# Antibody Fv substitutions at the surface of a pathogenicity island protein

The target is a pathogenicity island protein, possibly represented here by a single domain.

Target sequence: MEFIGFADAQEFIKISGISEWHFEREVCANAEFRKTCMFRFGKGGKRYIEIEPALKFIKENILIRETDL

Starting Fv, heavy and light variable domains: VH: QVQLQESGPGLVKPSETLSLTCTVSGGSVDGHFLSWIRQPPGKGLEWIGYIFGSDSQQYNPSLKSRVTISVDTAKNQFSLNLNSVTAADTAVYYCARSSDPDPETNLRLHNFAVWGQGTPVTVSS VL: DIVMTQSPLSLPVTPGEPASMSCRSSQSLVDAKGINFLDWYLQKPGQSPQLLIYLASKRFSGVSDRFSGSGSGTNFTLKISRVEAEDVGVYYCMQDFQAPITFGPGTKVDIK

Modelled complex:
Amino acid sequence: MEFIGFADAQEFIKISGISEWHFEREVCANAEFRKTCMFRFGKGGKRYIEIEPALKFIKENILIRETDL
Amino acid sequence: QVQLQESGPGLVKPSETLSLTCTVSGGSVDGHFLSWIRQPPGKGLEWIGYIFGSDSQQYNPSLKSRVTISVDTAKNQFSLNLNSVTAADTAVYYCARSSDPDPETNLRLHNFAVWGQGTPVTVSS
Amino acid sequence: DIVMTQSPLSLPVTPGEPASMSCRSSQSLVDAKGINFLDWYLQKPGQSPQLLIYLASKRFSGVSDRFSGSGSGTNFTLKISRVEAEDVGVYYCMQDFQAPITFGPGTKVDIK
């Protein structure tokens, strides 16, 4: 099953397998992630993450391949 | 200048709920970790928890069953509710707001860049 | 939970002289990128805590360059190059490497 559409922050944390702590510290702190993958209906509203681009972004730009450590 | 001010009752009876509000001025609640920290008389600091936005929160496991932190963006306020208090909950309660992301690392830090003045709360019959 | 310890717990100081205090954590605070998630706070008598140092060595905005932080992993040091009377208070280290956030017990700095 492909991941399509948007998830709110709590559902995206669950889907991604990334802890809330790392999601906020590492992923949401990334300005390009917020620009390209993260959306709101308005100020103060829930954060919605476009699932497929977000998972790709995290894999390519945030997580480190185990063999590269 | 960002300023934080705690408000709420200074005396709470055992088994009741402690409710505090932090009002933010000169800056926004949005885009920052919003935290509560407490300090029992003559003792050190204890992190209670944080909220980020309206949708992400973490609590100290020692308090998790009794605590709720919430944010009201329209009022530029965030709040603490601590249920079923005992004498052990007597402390000065601080609210705090995190810094902007660190410009060198771009990390959003779980720090306490701005603090309220603190509000003493006594739990007593 | 990460346990934070500090020494000394009481540090008498003389104005104009250097002072140094240490903080240790029960596990490493450094991530894979070499970033240390350790803060220092000062609580002056009768006041709220204030942030001095974050990420082990970076001075927060408005903090005097008399304060410097160093260390990595589990062992950290705060130094005051020339103590002033306004530096009196309790210095807390804090880790935000992982939840729950935890503080050290504090080093109380007093004038001799």
């Amino acid at each position: 099953m492909e991941f399509i559409g948007f998830a709110d922050a709590q559902e995206f944390i669950k889907i991604s397998g990334i802890s809330e702590w790392h999601f906020e510290r590492e992923v949401c702190a990334n300005a390009e992630f917020r620009k390209t993958c993260m959306f709101r209906f308005g100020k103060g509203g829930k954060r919605y993450i476009e699932i497929e681009p977000a998972l790709k972004f995290i894999k390519e730009n945030i997580l480190i391949r185990e063999t590269d450590l | 200048q960002v300023q934080l001010q705690e408000s709420g009752p200074g005396l709470v009876k055992p088994s009741e709920t402690l409710s505090l509000t932090c009002t933010v001025s000169g800056g926004s609640v949005d885009g920052h970790f919003l935290s509560w920290i407490r300090q029992p008389p003559g003792k050190g600091l204890e992190w209670i928890g944080y909220i980020f936005g309206s949708d992400s929160q973490q609590y100290n496991p020692s308090l998790k069953s009794r605590v709720t932190i919430s944010v009201d963006t329209a009022k530029n306020q965030f709040s603490l509710n601590l249920n079923s208090v005992t004498a052990a909950d007597t402390a000065v309660y601080y609210c705090a707001r995190s810094s902007d992301p660190d410009p060198e690392t771009n990390l959003r830090l779980h720090n306490f860049a701005v603090w309220g003045q603190g509000t003493p709360v006594t739990v007593s019959s | 939970d990460i346990v934070m310890t500090q020494s000394p717990l009481s540090l008498p100081v003389t104005p104009g002289e250097p002072a140094s205090m240490s903080c240790r954590s029960s596990q490493s605070l450094v991530d894979a990128k070499g970033i240390n998630f350790l803060d220092w706070y000062l609580q002056k008598p009768g006041q709220s805590p204030q942030l001095l140092i974050y990420l082990a060595s970076k001075r927060f905005s408005g903090v005097s360059d008399r304060f410097s932080g160093s260390g990595s992993g589990t062992n950290f040091t705060l130094k005051i190059s020339r103590v002033e009377a306004e530096d009196v208070g309790v210095y807390y280290c804090m880790q935000d490497f992982q939840a729950p956030i935890t503080f050290g017990p504090g080093t109380k700095v007093d004038i001799k």

The site combines helical residues, including Glu20, Trp21, Glu24 and Arg25, with loop residues such as Arg40, Gly44 and Arg47. Antibody residues carry the prefix H: or L: and are numbered sequentially along each chain; unprefixed residues belong to the target.

All structures and binding effects are computed, and none has been tested experimentally. Each variant is built on, and compared with, the best design so far, called the baseline.

## The surface around Trp21 and Arg25

Per the model, L:A99I probably impairs recognition of the target. L:Ala99 in CDR-L3 packs against Trp21, and a branched isoleucine may be too bulky there, although the variant yields no reliable pose to confirm this. Alanine stays.

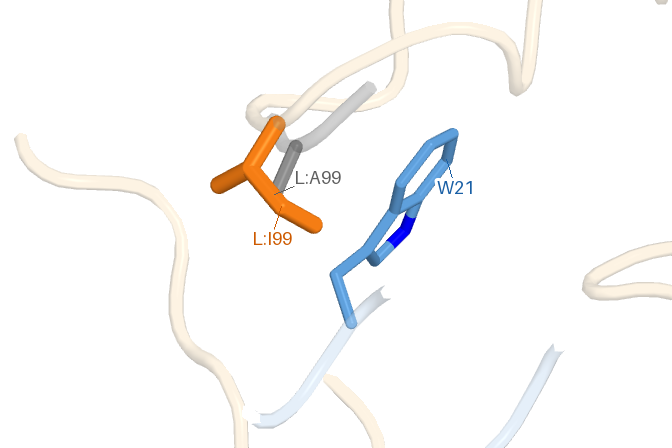
L:A99I beside Trp21, with the old side chain in gray, the new one in orange and the target in blue. These views use one predicted model apiece and draw its polar contacts as dashes; a bond that most other predictions lack is treated as absent in the text.

On this prediction, H:Y50R would leave binding about the same. H:Tyr50 in CDR-H2 also rests on Trp21. Arginine exchanges the ring for a flexible, charged chain, but its placement is uncertain and the tyrosine is kept.

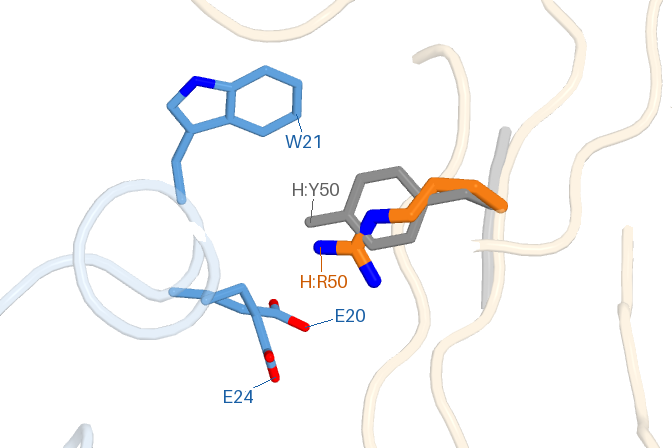
H:Y50R with Glu20, Trp21 and Glu24.

According to the prediction, L:F37W makes the binder scarcely better or worse at holding the target. L:Phe37 in CDR-L1 packs against Arg25. Tryptophan could offer a similar aromatic face, but the model cannot settle on a pose, and the baseline stands.

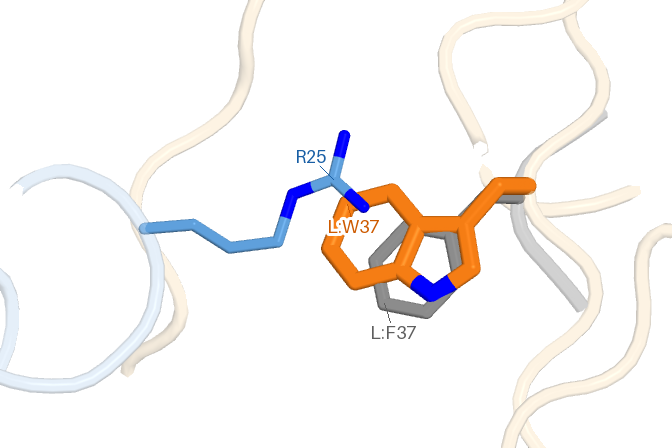
L:F37W next to Arg25.

Relative to the baseline, L:F97S makes the predicted interaction neither appreciably stronger nor weaker. This CDR-L3 residue hydrogen-bonds to Trp21 through its backbone both before and after the substitution, which probably explains why the ring is dispensable. The serine is not adopted.

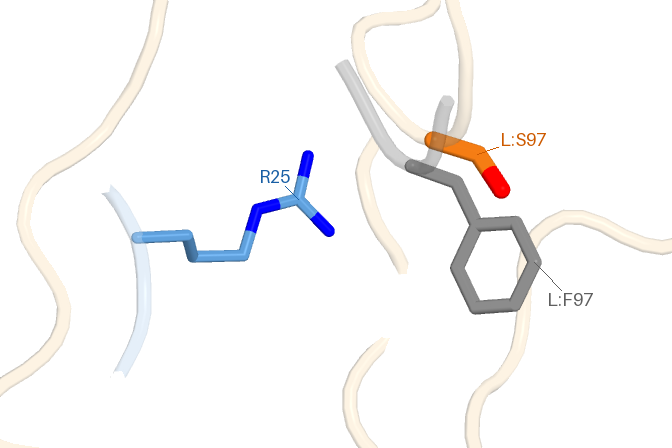
L:F97S shown with Arg25.

Modeled binding after H:Q58I is improved. H:Gln58 in CDR-H2 only grazes Glu20 and Trp21, whereas isoleucine packs against both, plausibly because its nonpolar surface suits the indole and the glutamate's aliphatic stem. H:Ser56 also gains packing with Glu20 and Glu24. Although the H:Asp55 hydrogen bond to the Arg47 backbone and the L:Lys33 salt bridge to Glu26 are lost, this variant becomes the baseline.

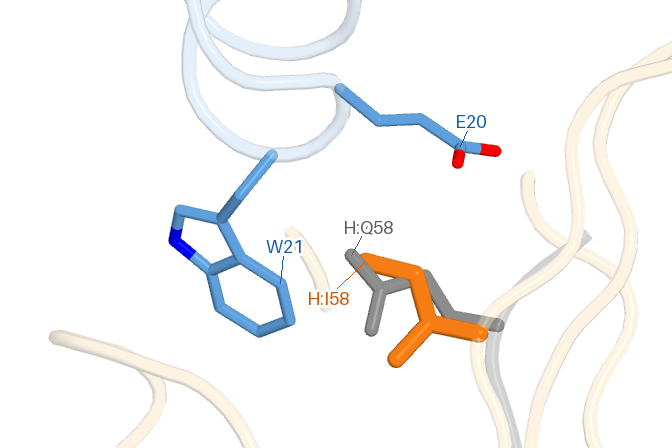
H:Q58I alongside Glu20 and Trp21.

Predicted affinity following L:F37H decreases sharply. Histidine is smaller and more polar than the phenylalanine lying against Arg25, and no dependable pose emerges. Given the tolerance of tryptophan, the position may need a broad, hydrophobic ring. Phenylalanine remains.

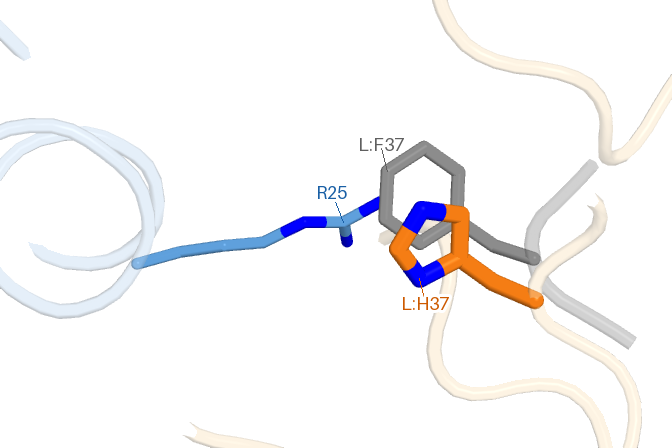
L:F37H next to Arg25.

Per the model, L:I101D probably impairs recognition severely. L:Ile101 in CDR-L3 packs against Trp21. The variant's geometry is unresolved, but burying a carboxylate beside the indole would be costly, and the substitution is discarded.

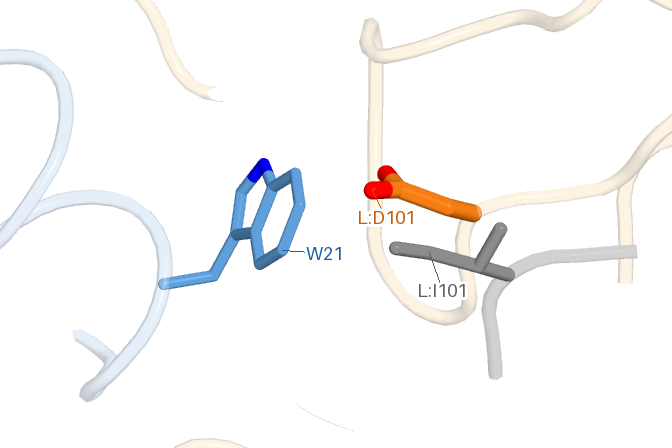
L:I101D beside Trp21.

## CDR-H2 and the surrounding contacts

On this prediction, H:G53Y would make binding much stronger. H:Gly53 has no persistent target contact, while tyrosine packs against Met38, Arg40 and Arg47. An aromatic ring suits both methionine and the flat guanidinium groups of arginine, so it probably fills an unused patch.

Nearby, H:Phe52 gains packing with Cys28, H:Ser54 hydrogen-bonds to the Gly44 backbone, and H:Asp55 recovers its bond to the Arg47 backbone. The added H:Ser56 packing and a backbone hydrogen bond from L:Asp96 to Arg25 disappear. The baseline now carries H:Q58I/H:G53Y.

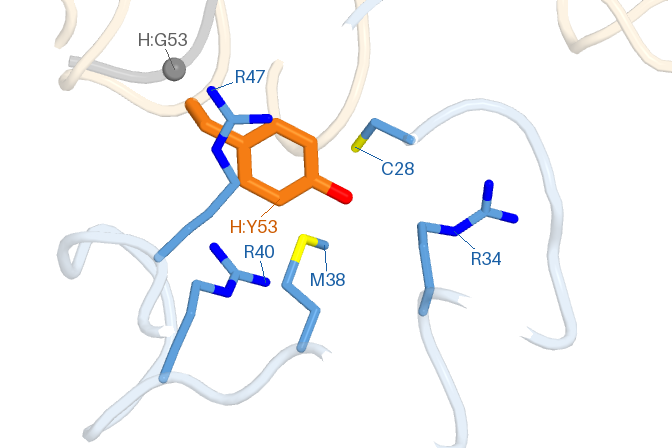
H:G53Y among Cys28, Arg34, Met38, Arg40 and Arg47.

According to the prediction, H:Y50F/L:F37R makes the binder far worse at holding the target. H:Phe50 preserves the packing on Trp21. L:Arg37 still lies against Arg25 but brings like charges together. H:Leu107 loses Arg25 and Glu26, and H:Ser54 loses Gly44, while H:Arg108 gains packing with Arg34. Repulsion is a plausible cause, though neither substitution is tested alone. Both are dropped.

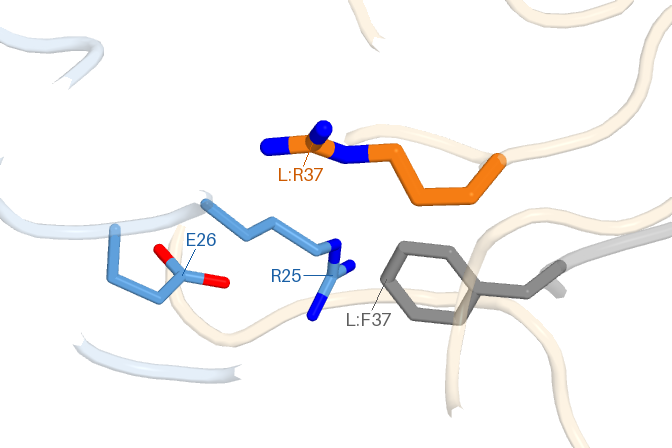
L:F37R with Arg25 and Glu26.

Relative to the baseline, H:D55G makes the modeled interaction much weaker. H:Asp55 forms a salt bridge with Arg47, hydrogen-bonds to that residue's backbone, and uses its own backbone to bond with Gln10. Glycine cannot supply the side-chain interactions and may loosen the loop; no clear pose is obtained. Aspartate is retained.

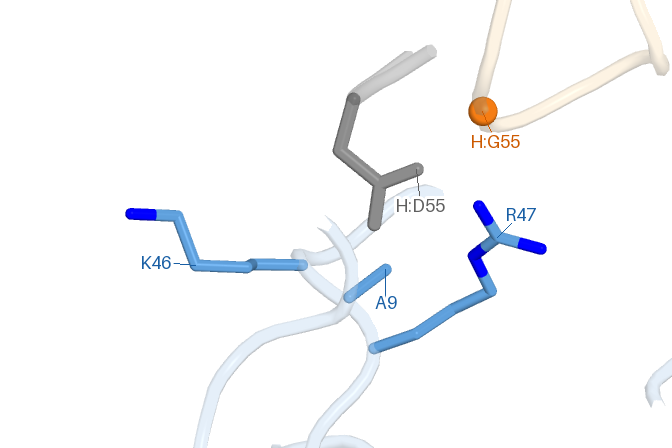
H:D55G near Ala9, Lys46 and Arg47.

Binding after H:F52I/H:L107I is tentatively predicted to be reduced. H:Phe52 packs against Glu24, Cys28 and Arg47, but isoleucine reaches only Glu24. In CDR-H3, H:Ile107 keeps the leucine's contact with Arg25 and loses Glu26. The H:Ser54 bond to Gly44 also goes. Thinner packing may account for the decline, which cannot be assigned to either substitution, and the baseline is unchanged.

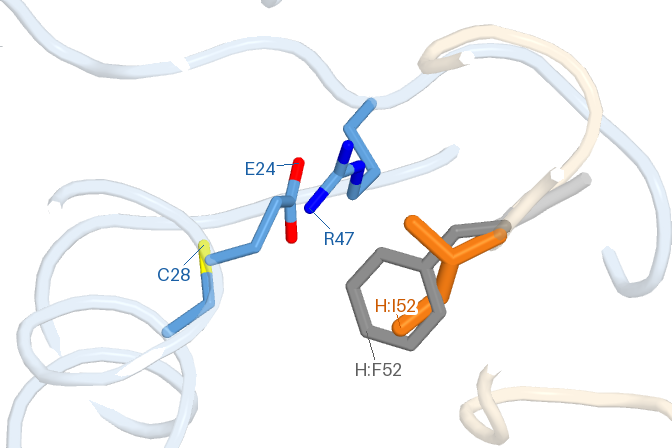
H:F52I with Glu24, Cys28 and Arg47.

Computed affinity following H:D55P falls steeply. Proline removes the carboxylate that pairs with Arg47, restricts the backbone and lacks an amide hydrogen. Any of these could matter, but the complex is too poorly defined to distinguish them. The variant is set aside.

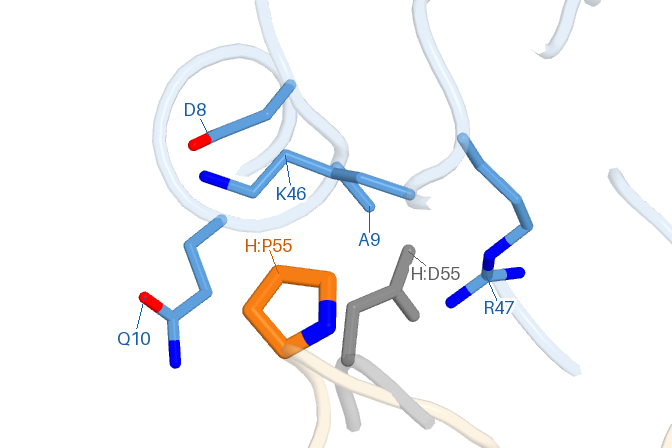
H:D55P near Asp8, Ala9, Gln10, Lys46 and Arg47.

Per the model, H:D55W/L:D96S probably weakens recognition greatly. Tryptophan puts a bulky, neutral ring in place of the charged partner of Arg47. In CDR-L3, L:Asp96 bonds to Trp21 through its backbone, which serine could in principle also do. This points toward H:Trp55 as the cause, but without a trustworthy pose the effects remain inseparable. Neither is kept.

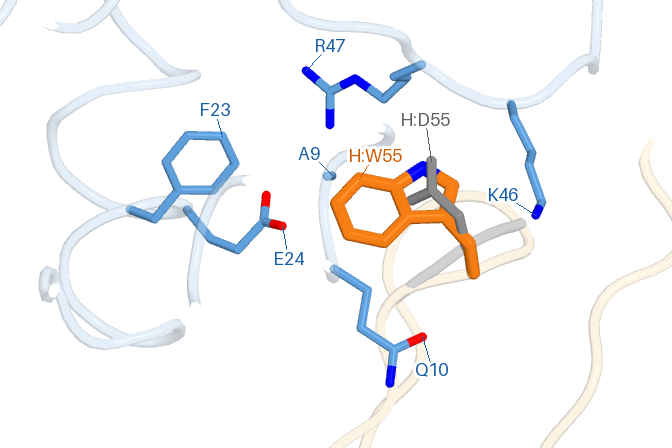
H:D55W with Ala9, Gln10, Phe23, Glu24, Lys46 and Arg47.

## Heavy-chain loops and CDR-L3

On this prediction, H:L107N would make binding much weaker. Leucine packs against Arg25 and Glu26, whereas asparagine merely brushes Arg25 and Ala29. The H:Phe52 contact with Arg47 and the L:Asp96 bond to Trp21 are also lost. A polar amide seems a poor cover for the aliphatic portions of these target side chains, and leucine stays.

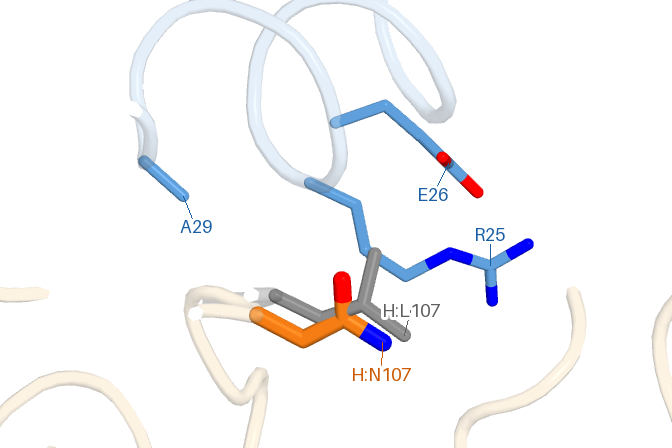
H:L107N beside Arg25, Glu26 and Ala29.

According to the prediction, H:D55Q leaves the binder far less able to hold the target. Glutamine keeps the hydrogen bonds to Gln10 and the Arg47 backbone and packs against Lys46 and Arg47, but the salt bridge becomes a neutral hydrogen bond. H:Tyr53 loses Met38 and H:Ser54 loses Gly44, while H:Ser56 regains its packing and the L:Asp96 bond moves from Trp21 to Arg25. Extra contacts apparently cannot replace a short, charged side chain, so aspartate remains.

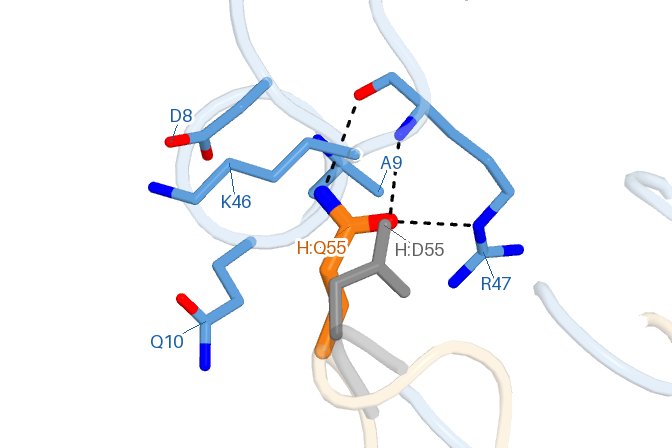
H:D55Q near Asp8, Ala9, Gln10, Lys46 and Arg47.

Relative to the baseline, H:Y53Q/H:D55W makes the predicted interaction far weaker. The pair removes both the ring lying on Met38, Arg40 and Arg47 and the carboxylate paired with Arg47. Either loss could be damaging, and the variant cannot be placed with confidence. It is not carried forward.

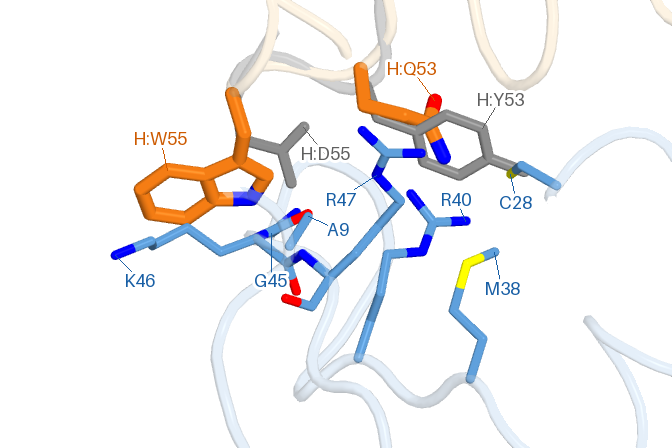
H:Y53Q/H:D55W overlaid on the baseline pose, with Ala9, Cys28, Met38, Arg40, Gly45, Lys46 and Arg47.

Modeled binding after H:F52I/L:A99P is improved. H:Ile52 again keeps Glu24 while giving up Cys28 and Arg47, and L:Pro99 packs against Trp21 as alanine does. H:Arg108 gains a hydrogen bond to the Cys28 backbone, and the L:Asp96 bond moves from Trp21 to Arg25. Compact proline may stiffen CDR-L3 and fit the indole better than isoleucine does at that position. The contacts do not clearly explain the gain, however, and neither substitution is isolated. Both enter the baseline.

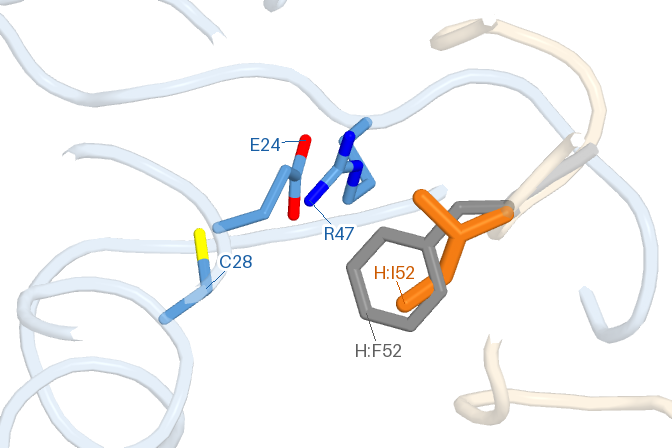
H:F52I with Glu24, Cys28 and Arg47.

## The resulting interface

The best design overall is H:F52I/H:G53Y/H:Q58I/L:A99P. It has a confidently modeled interface and is predicted to bind far better than the starting Fv.

Final sequences: VH: QVQLQESGPGLVKPSETLSLTCTVSGGSVDGHFLSWIRQPPGKGLEWIGYIIYSDSQIYNPSLKSRVTISVDTAKNQFSLNLNSVTAADTAVYYCARSSDPDPETNLRLHNFAVWGQGTPVTVSS VL: DIVMTQSPLSLPVTPGEPASMSCRSSQSLVDAKGINFLDWYLQKPGQSPQLLIYLASKRFSGVSDRFSGSGSGTNFTLKISRVEAEDVGVYYCMQDFQPPITFGPGTKVDIK

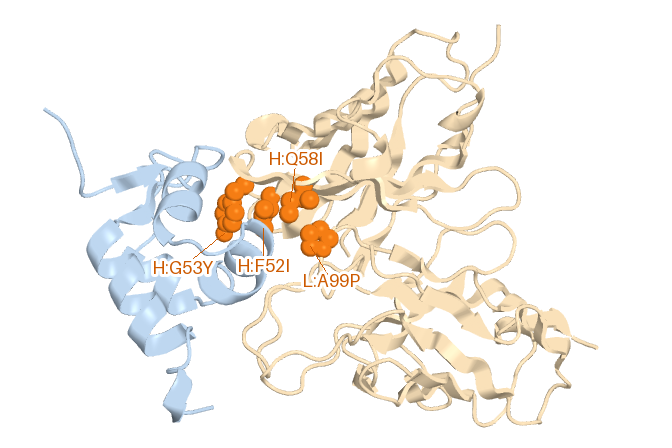
The whole final complex, with the target in pale blue, the binder in pale orange and side chains that differ from the start as orange spheres.

## What the target wants from a binder

At the loop patch, the predictions favor an aromatic ring at H:53, where tyrosine covers Met38, Arg40 and Arg47, together with aspartate at H:55 to pair with Arg47. Every replacement tried for that aspartate gives a much poorer prediction, even glutamine with its hydrogen bonds.

Around Trp21, they favor nonpolar packing from isoleucine at H:58 and L:101, and a compact alanine or proline at L:99. Proline at L:99 and isoleucine at H:52 are supported only as a pair. Near Arg25, they favor a broad aromatic side chain at L:37 and leucine at H:107. L:97, which binds through its backbone, tolerates serine, and H:50 tolerates arginine, though with an uncertain pose.

The changes to avoid, on these predictions, are loss of the H:55 carboxylate, an acidic residue at L:101, a branched side chain at L:99, a polar amide at H:107, and histidine or, probably, arginine at L:37.